Scientist: The target is a DinB family protein from bacteria, and the binder is a minibinder of 80 residues.
Target sequence: MYTSAALIDLHTRAHWSLQALYAHCSRFSQEELAREFAGFGVSSLREQFQHCISAEEYWVGVIHGRMDVNGEEPPLASIPELDAYRQQVAGRTLDYLNRASEQELNTPRTLLCWPNQERSLVPARIIGRLVTHLYQHQGQCTALCRLLGQPVNGLDFPLANELPSL
Starting binder sequence: GYKIFTAEERLRILARAYEDYKAFLKEEGLEDLLDPDDDSVERERREQEAAFRFLPRIPEGFDDPNEARLVKNSFRAQYY
All structures and binding effects discussed here are computed predictions, and none has been measured. The first mutant carries four substitutions in the binder: Leu11 to Val in helix 1, Glu47 to Gln in helix 3, Leu70 to Trp in helix 4, and Tyr80 to Trp in the C-terminal loop. How does it compare with the starting design?

Colleague: Predicted binding is about unchanged, so the starting design stays the incumbent. Leu11 rests against the target's Asp68, and the shorter Val11 loses that steady contact. At position 47, Glu and Gln alike only graze the target's Gln117. Trp70 keeps the contact Leu70 has with the target's Asn70, and adds Asp68 and a backbone hydrogen bond to Asn70. Trp80 does what Tyr80 does: it covers Gly41 and Val42, while its backbone bonds to His133 and His137. Small gains and losses may cancel, but four substitutions together can't be separated.

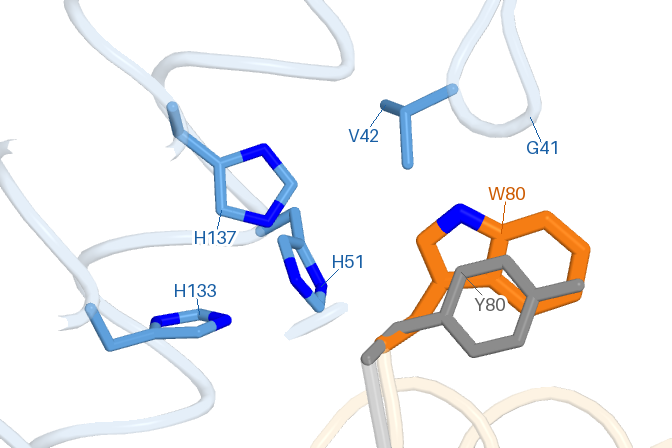
Close-up of Tyr80 to Trp, with the old side chain gray, the new one orange, and the target's Gly41, Val42, His51, His133 and His137 blue. These views use one predicted model apiece and draw its polar contacts as dashes; the text follows the consensus of the predictions, so the two can differ.

Scientist: Next is a single substitution in helix 3 of the binder, Arg43 to Asn. What happens?

Colleague: Predicted binding is again about unchanged, and the incumbent stays. Arg43 sits near the target's Arg119, two positive charges side by side. Asn43 removes that clash of charge but makes no steady contact of its own. The like-charge pair probably costs little, so relieving it earns little.

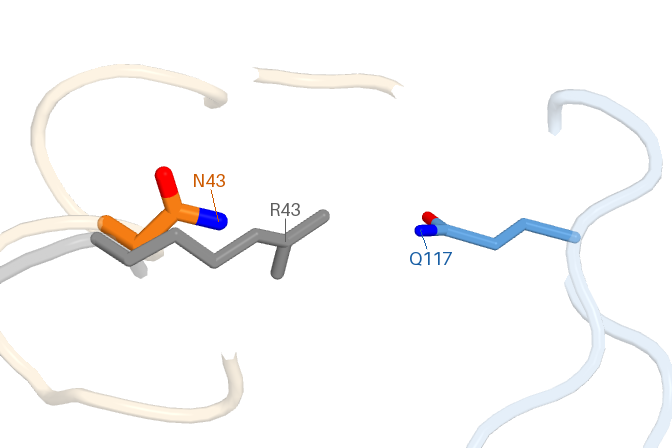
Close-up of Arg43 to Asn, with the target's Gln117.

Scientist: The next mutant changes two arginines of the binder: Arg10 to Tyr in helix 1 and Arg69 to Asn in helix 4. Does it gain or lose?

Colleague: Neither, to any clear degree; the incumbent is kept. Arg10 forms a salt bridge with the target's Asp68 and hydrogen-bonds to that residue's backbone. Tyr10 gives up the charge pairing, but touches Met67, Asp68 and Val69 and hydrogen-bonds to the backbones of Met67 and Val69. Arg69 pairs with the target's Glu73, and Asn69 has no steady contact. Meanwhile the binder's Lys3 picks up a salt bridge with Asp68. The new contacts may make up for the lost ones, though the pair of substitutions can't show which matters more.

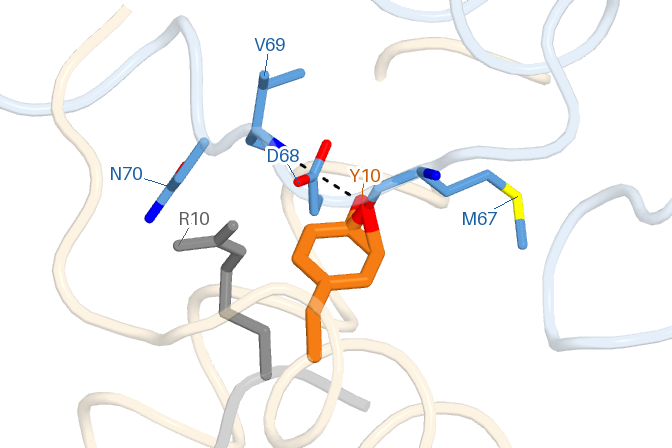
Close-up of Arg10 to Tyr, with the target's Met67, Asp68, Val69 and Asn70.

Scientist: Now two positions in helix 4 of the binder change together, Asn73 to Tyr and Tyr79 to Ile. How does that mutant fare?

Colleague: It comes out level with the incumbent, which stays in place. Asn73 touches the target's Glu72 and hydrogen-bonds to Glu73. Tyr73 touches both acids but has no hydrogen bond listed. Tyr79 lies against the target's Trp114, a contact Ile79 loses. Tyr73's broader contact might offset that loss, but this mutant can't prove it.

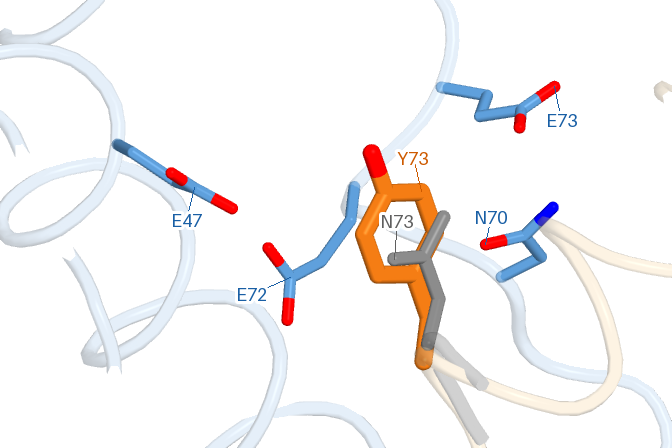
Close-up of Asn73 to Tyr, with the target's Glu47, Asn70, Glu72 and Glu73.

Scientist: The next mutant has one substitution, Gln78 to His, near the end of helix 4. What is predicted?

Colleague: A predicted gain, so His78 is carried forward in a new incumbent. Gln78 already touches the target's Tyr58, Trp59 and Trp114, with hydrogen bonds to Tyr58 and to the backbone of Trp114. His78 keeps all of this and adds contact with Cys113. That is a small change, so the contacts explain the gain only in part.

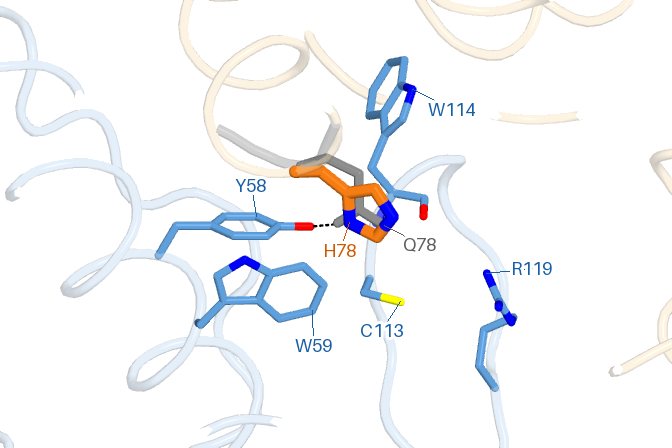
Close-up of Gln78 to His, with the target's Tyr58, Trp59, Cys113, Trp114 and Arg119.

Scientist: With His78 in place, Arg76 to Ile is tried in the same helix. What does it do?

Colleague: Predicted binding is reduced, and Arg76 stays. In the incumbent, Arg76 forms salt bridges with two acids of the target, Glu47 and Glu72. Ile76 touches only the target's His51. An uncharged side chain can't pair with those acids, which is the likely reason for the loss.

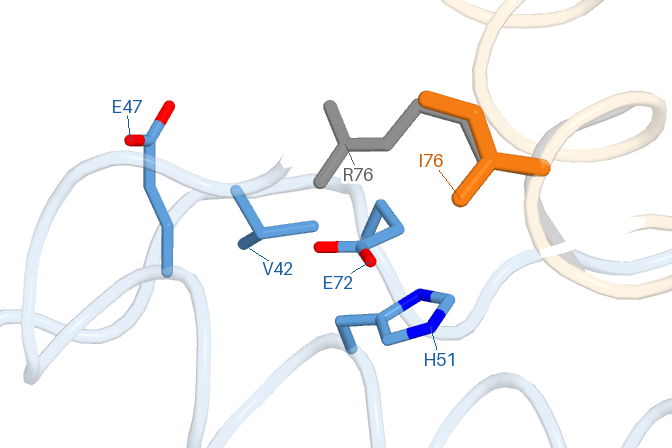
Close-up of Arg76 to Ile, with the target's Val42, Glu47, His51 and Glu72.

Scientist: At the very end of the binder, Tyr80 to Leu is next. Does the chain end tolerate it?

Colleague: Not well: this is a predicted loss, and the incumbent keeps Tyr80. Leu80 retains the backbone hydrogen bonds to the target's His133 and His137, but its side chain no longer covers Gly41 and Val42. Two tyrosines in helix 1 also lose contacts, Tyr18 with the target's Asn116 and Tyr21 with its Pro115. Leu is probably too small to cover the same surface; Trp80, in the first mutant, kept those contacts.

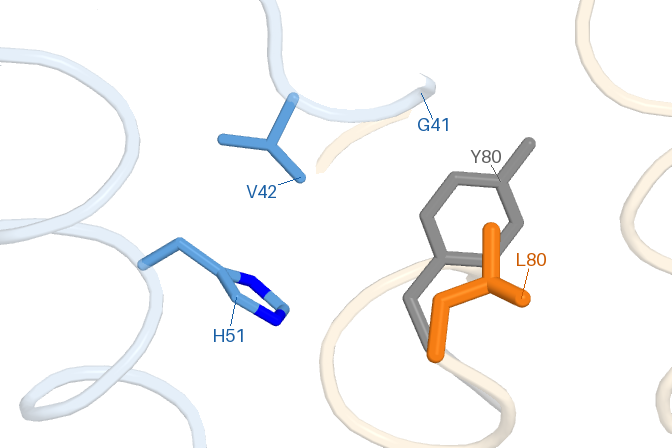
Close-up of Tyr80 to Leu, with the target's Gly41, Val42 and His51.

Scientist: Position 78 comes up again, this time as His78 to Met. Where does that land?

Colleague: Predicted binding is about unchanged, so His78 remains. Met78 still touches the target's Tyr58 and Trp114, but loses Trp59, Cys113 and both hydrogen bonds. Other parts of the binder shift to compensate: Ala15 reaches the target's Pro115, and Tyr79 gains a hydrogen bond to Trp114. A greasy, flexible side chain seems acceptable here, so His78's polar contacts look helpful rather than essential.

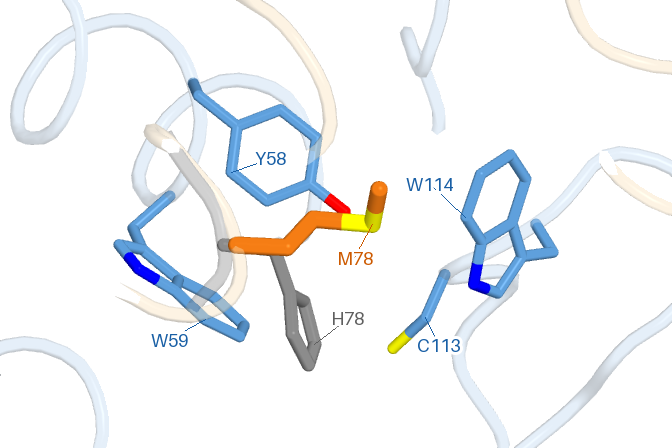
Close-up of His78 to Met, with the target's Tyr58, Trp59, Cys113 and Trp114.

Scientist: The next mutant combines Leu34 to Val in helix 2, Glu44 to Gly in helix 3, and Ala77 to Ser and Tyr79 to Met in helix 4. What is the result?

Colleague: A large predicted loss; none of the four is kept. The model can't place this binder reliably, so its new contacts can't be read. In the incumbent, Leu34 makes a backbone hydrogen bond to the target's Gln117, Glu44 pairs with Arg129, Ala77 touches Tyr58 and Tyr79 lies on Trp114. Any of these could be at fault, alone or jointly.

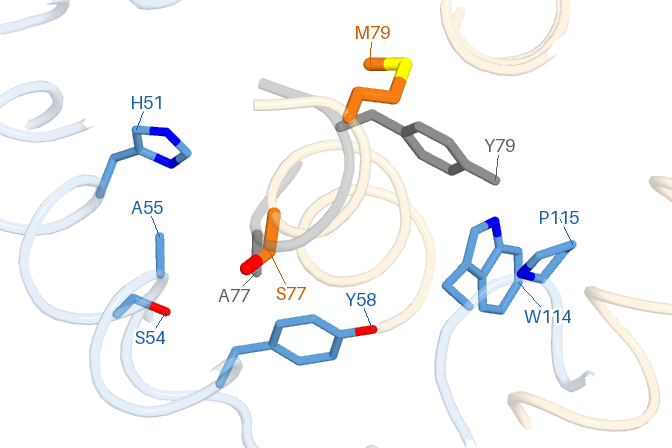
Close-up of Ala77 to Ser and Tyr79 to Met, the mutant laid onto the earlier design's pose, with the target's His51, Ser54, Ala55, Tyr58, Trp114 and Pro115.

Scientist: What about Glu44 to Arg on its own?

Colleague: Another large predicted loss, and Glu44 stays. Again the model finds no dependable placement. Glu44 forms a salt bridge with the target's Arg129, and reversing its charge would set two positive groups against each other. That repulsion is a likely reason, and here no other substitution shares the blame.

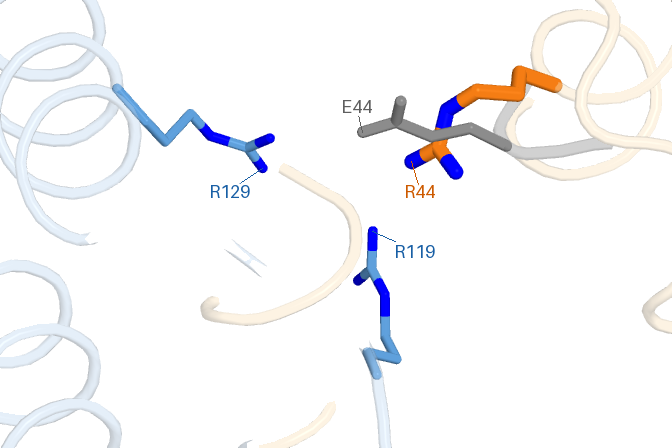
Close-up of Glu44 to Arg, with the target's Arg119 and Arg129.

Scientist: Four substitutions come together next: Tyr18 to Lys in helix 1, Glu44 to Gln in helix 3, and Arg69 to Trp and Phe75 to His in helix 4. How does this mutant do?

Colleague: Predicted binding is greatly reduced, and the incumbent is unchanged. No trustworthy pose emerges here either. What was at stake is clear: Tyr18 touches the target's Pro115, Asn116 and Gln117; Glu44 pairs with Arg129; Arg69 pairs with Glu73; and Phe75 lies against Trp114. Gln44 would lack the charge for its salt bridge, but the loss can't be pinned on any one of the four.

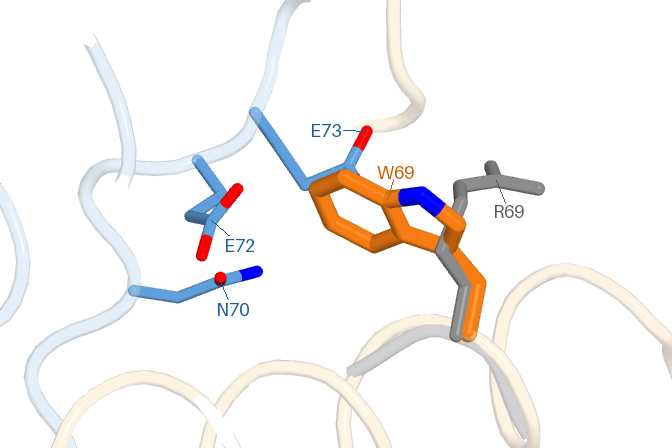
Close-up of Arg69 to Trp, the mutant laid onto the earlier design's pose, with the target's Asn70, Glu72 and Glu73.

Scientist: Then Tyr79 to Leu, alone. What does the prediction say?

Colleague: A large predicted loss, so Tyr79 stays. Leu79 makes no steady contact with the target, whereas Tyr79 lies on Trp114. Losing that aromatic partner probably contributes. It can't be the whole story, since Ile79 lost the same contact, alongside Tyr73 and before His78 came in, without a clear penalty.

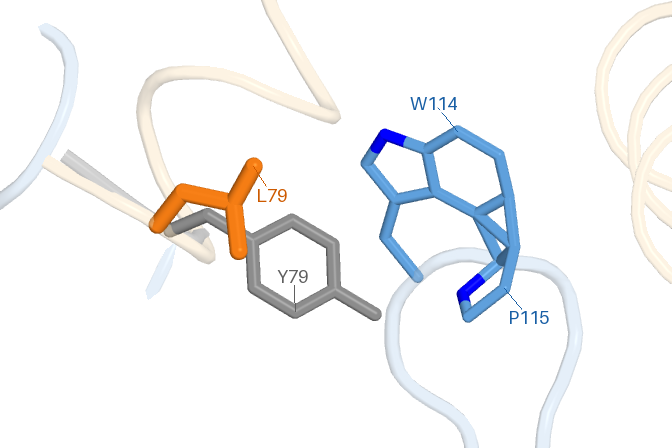
Close-up of Tyr79 to Leu, with the target's Trp114 and Pro115.

Scientist: In helix 1, Ala17 makes no steady contact with the target. What does Ala17 to Trp do?

Colleague: Predicted binding is reduced, and Ala17 is kept. Trp17 does reach the target's Trp114 and Pro115, and Leu11 and Ser74 gain contacts as well. The contact list therefore doesn't explain the loss. Crowding by such a large side chain is possible, but that is only a guess from its size.

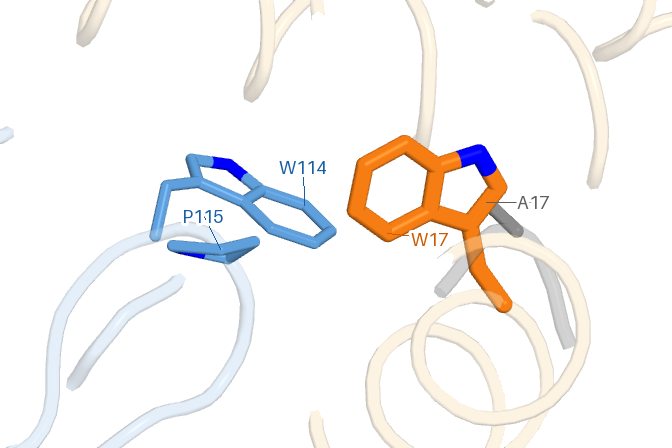
Close-up of Ala17 to Trp, with the target's Trp114 and Pro115.

Scientist: Position 73 faces two acids of the target. How does Asn73 to Arg turn out?

Colleague: It is a predicted loss, and the incumbent keeps Asn73. Arg73 touches the target's Glu72 and Glu73 and forms a salt bridge with Glu73, in place of Asn73's hydrogen bond. Yet Leu11 loses its contact with Asp68, and Leu70 its contact with Asn70. The bulkier side chain may disturb its neighbors, so an added charge pair doesn't guarantee a gain.

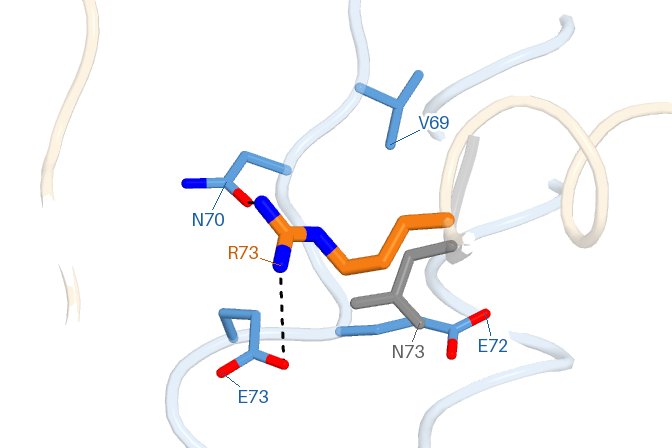
Close-up of Asn73 to Arg, with the target's Val69, Asn70, Glu72 and Glu73.

Scientist: Back in helix 3, the binder's Glu47 to Arg is next. What changes?

Colleague: Predicted binding is reduced, and the binder's Glu47 stays. In this incumbent it touches the target's Pro115 and forms a salt bridge with Arg119. Arg47 merely brushes Gln117. The binder's Asp39 takes up a salt bridge with Arg119, but apparently that isn't enough. A positive side chain can't replace an acid facing an arginine, which probably explains the loss.

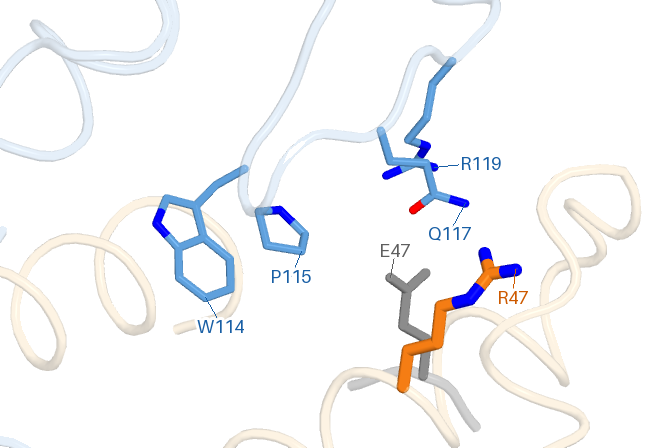
Close-up of Glu47 to Arg, with the target's Trp114, Pro115, Gln117 and Arg119.

Scientist: Ala77 to Asn, in helix 4, is the next single substitution. Better or worse?

Colleague: Better: a predicted gain, and Asn77 joins His78 in the new incumbent. Ala77 touches only the target's Tyr58. Asn77 touches Ser54, Ala55 and Tyr58, and its side chain hydrogen-bonds to Ser54 and to the backbone of Ala55. Its own backbone also bonds to Trp59. A few contacts in helix 1 are lost, including Leu11 with Asp68. The small polar side chain probably suits this spot because it can form hydrogen bonds that Ala cannot.

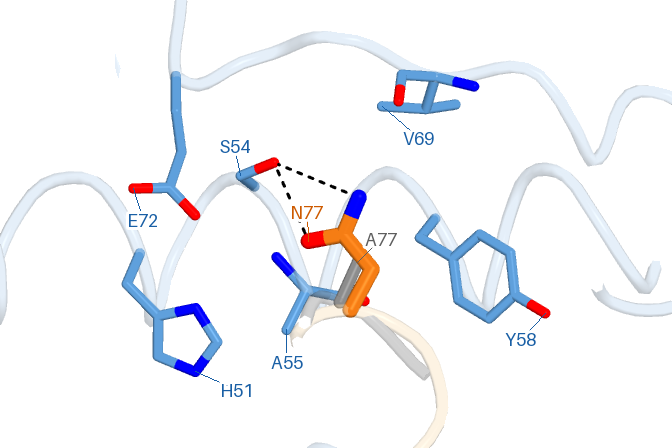
Close-up of Ala77 to Asn, with the target's His51, Ser54, Ala55, Tyr58, Val69 and Glu72.

Scientist: Two loop positions of the binder now change together, Tyr2 to Arg and Pro36 to Thr. What is the outcome?

Colleague: Predicted binding is improved, and both substitutions enter the incumbent. Tyr2 touches the target's Glu73, Pro74 and Pro75, while Arg2 only skims Glu72 and Glu73. Thr36 gains contact with Gln117, where Pro36 had none. Nearby, Arg10 forms a salt bridge with the target's Glu72, but Arg69 loses its own with Glu73. Thr36's new contact may help, but neither substitution can be credited alone.

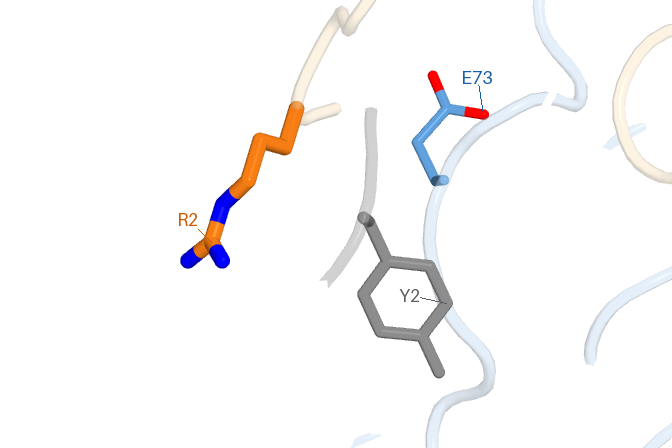
Close-up of Tyr2 to Arg, the old binder laid onto the new pose, with the target's Glu73.

Scientist: The next mutant reverses one of those, Arg2 to Tyr, and adds three substitutions in helix 4: Leu70 to Phe, Ser74 to Thr and Phe75 to Ile. How does it compare?

Colleague: This is a predicted gain, and all four are carried forward. Tyr2 regains the target's Glu73, Pro74 and Pro75. Phe70 touches Asn70, where Leu70 had met Gly71 and Glu72. Thr74 gives up Ser74's hydrogen bond to Trp114 for light contacts, and Ile75 still lies against Trp114. The whole pose shifts: Arg10 leaves Glu72 and hydrogen-bonds to the backbone of Asp68, and Leu11 touches Asp68 again. Tyr2's wider contact is a plausible help, but the four effects can't be told apart.

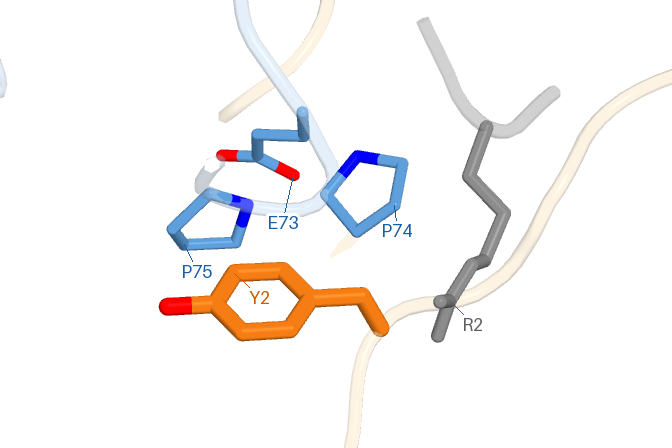
Close-up of Arg2 to Tyr, the old binder laid onto the new pose, with the target's Glu73, Pro74 and Pro75.

Scientist: So which design finishes on top, and what does it carry?

Colleague: The last mutant does, with a large predicted gain over the starting design. It differs by Pro36 to Thr, Leu70 to Phe, Ser74 to Thr, Phe75 to Ile, Ala77 to Asn and Gln78 to His; position 2 is Tyr again, as at the start.
Final binder sequence: GYKIFTAEERLRILARAYEDYKAFLKEEGLEDLLDTDDDSVERERREQEAAFRFLPRIPEGFDDPNEARFVKNTIRNHYY

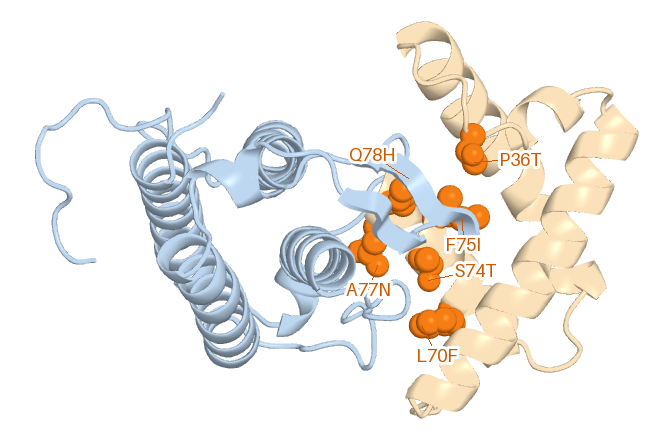
The whole final complex, target pale blue and binder pale orange, with the side chains that differ from the start shown as orange spheres.

Scientist: What does this target want from a binder, then?

Colleague: The predictions favor a binder whose helix 4 and chain end carry much of the interface. Position 77 favors a small polar side chain, Asn, that can bond to the target's Ser54 and Ala55. Position 78 favors His over Gln, with Met about as good as His. Position 79 is best left as Tyr, against Trp114, though Ile passed once in company. Position 80 wants a large aromatic, Tyr or perhaps Trp, over Gly41 and Val42; Leu looks too small.

Scientist: And the charged positions?

Colleague: They follow the target's own charges. Arg76 suits the acids Glu47 and Glu72, and an uncharged Ile there is predicted to cost binding. On helix 3, the binder's Glu47 faces Arg119, so Arg is a poor choice. Glu44 should not become Arg either, even though the final model lists no contact for it. Adding charge isn't a general remedy: at position 73, Asn is favored over Arg despite the extra salt bridge.

Scientist: What else should be avoided, and what stays open?

Colleague: Avoid a bulky Trp at position 17, even though it gains contacts. Tyr2 fits the patch formed by Glu73, Pro74 and Pro75, and Thr36 reaches Gln117 and Arg119, but both were tested only in company. The same doubt covers Phe70, Thr74 and Ile75. Those are reasonable choices to keep together, not proven improvements one by one.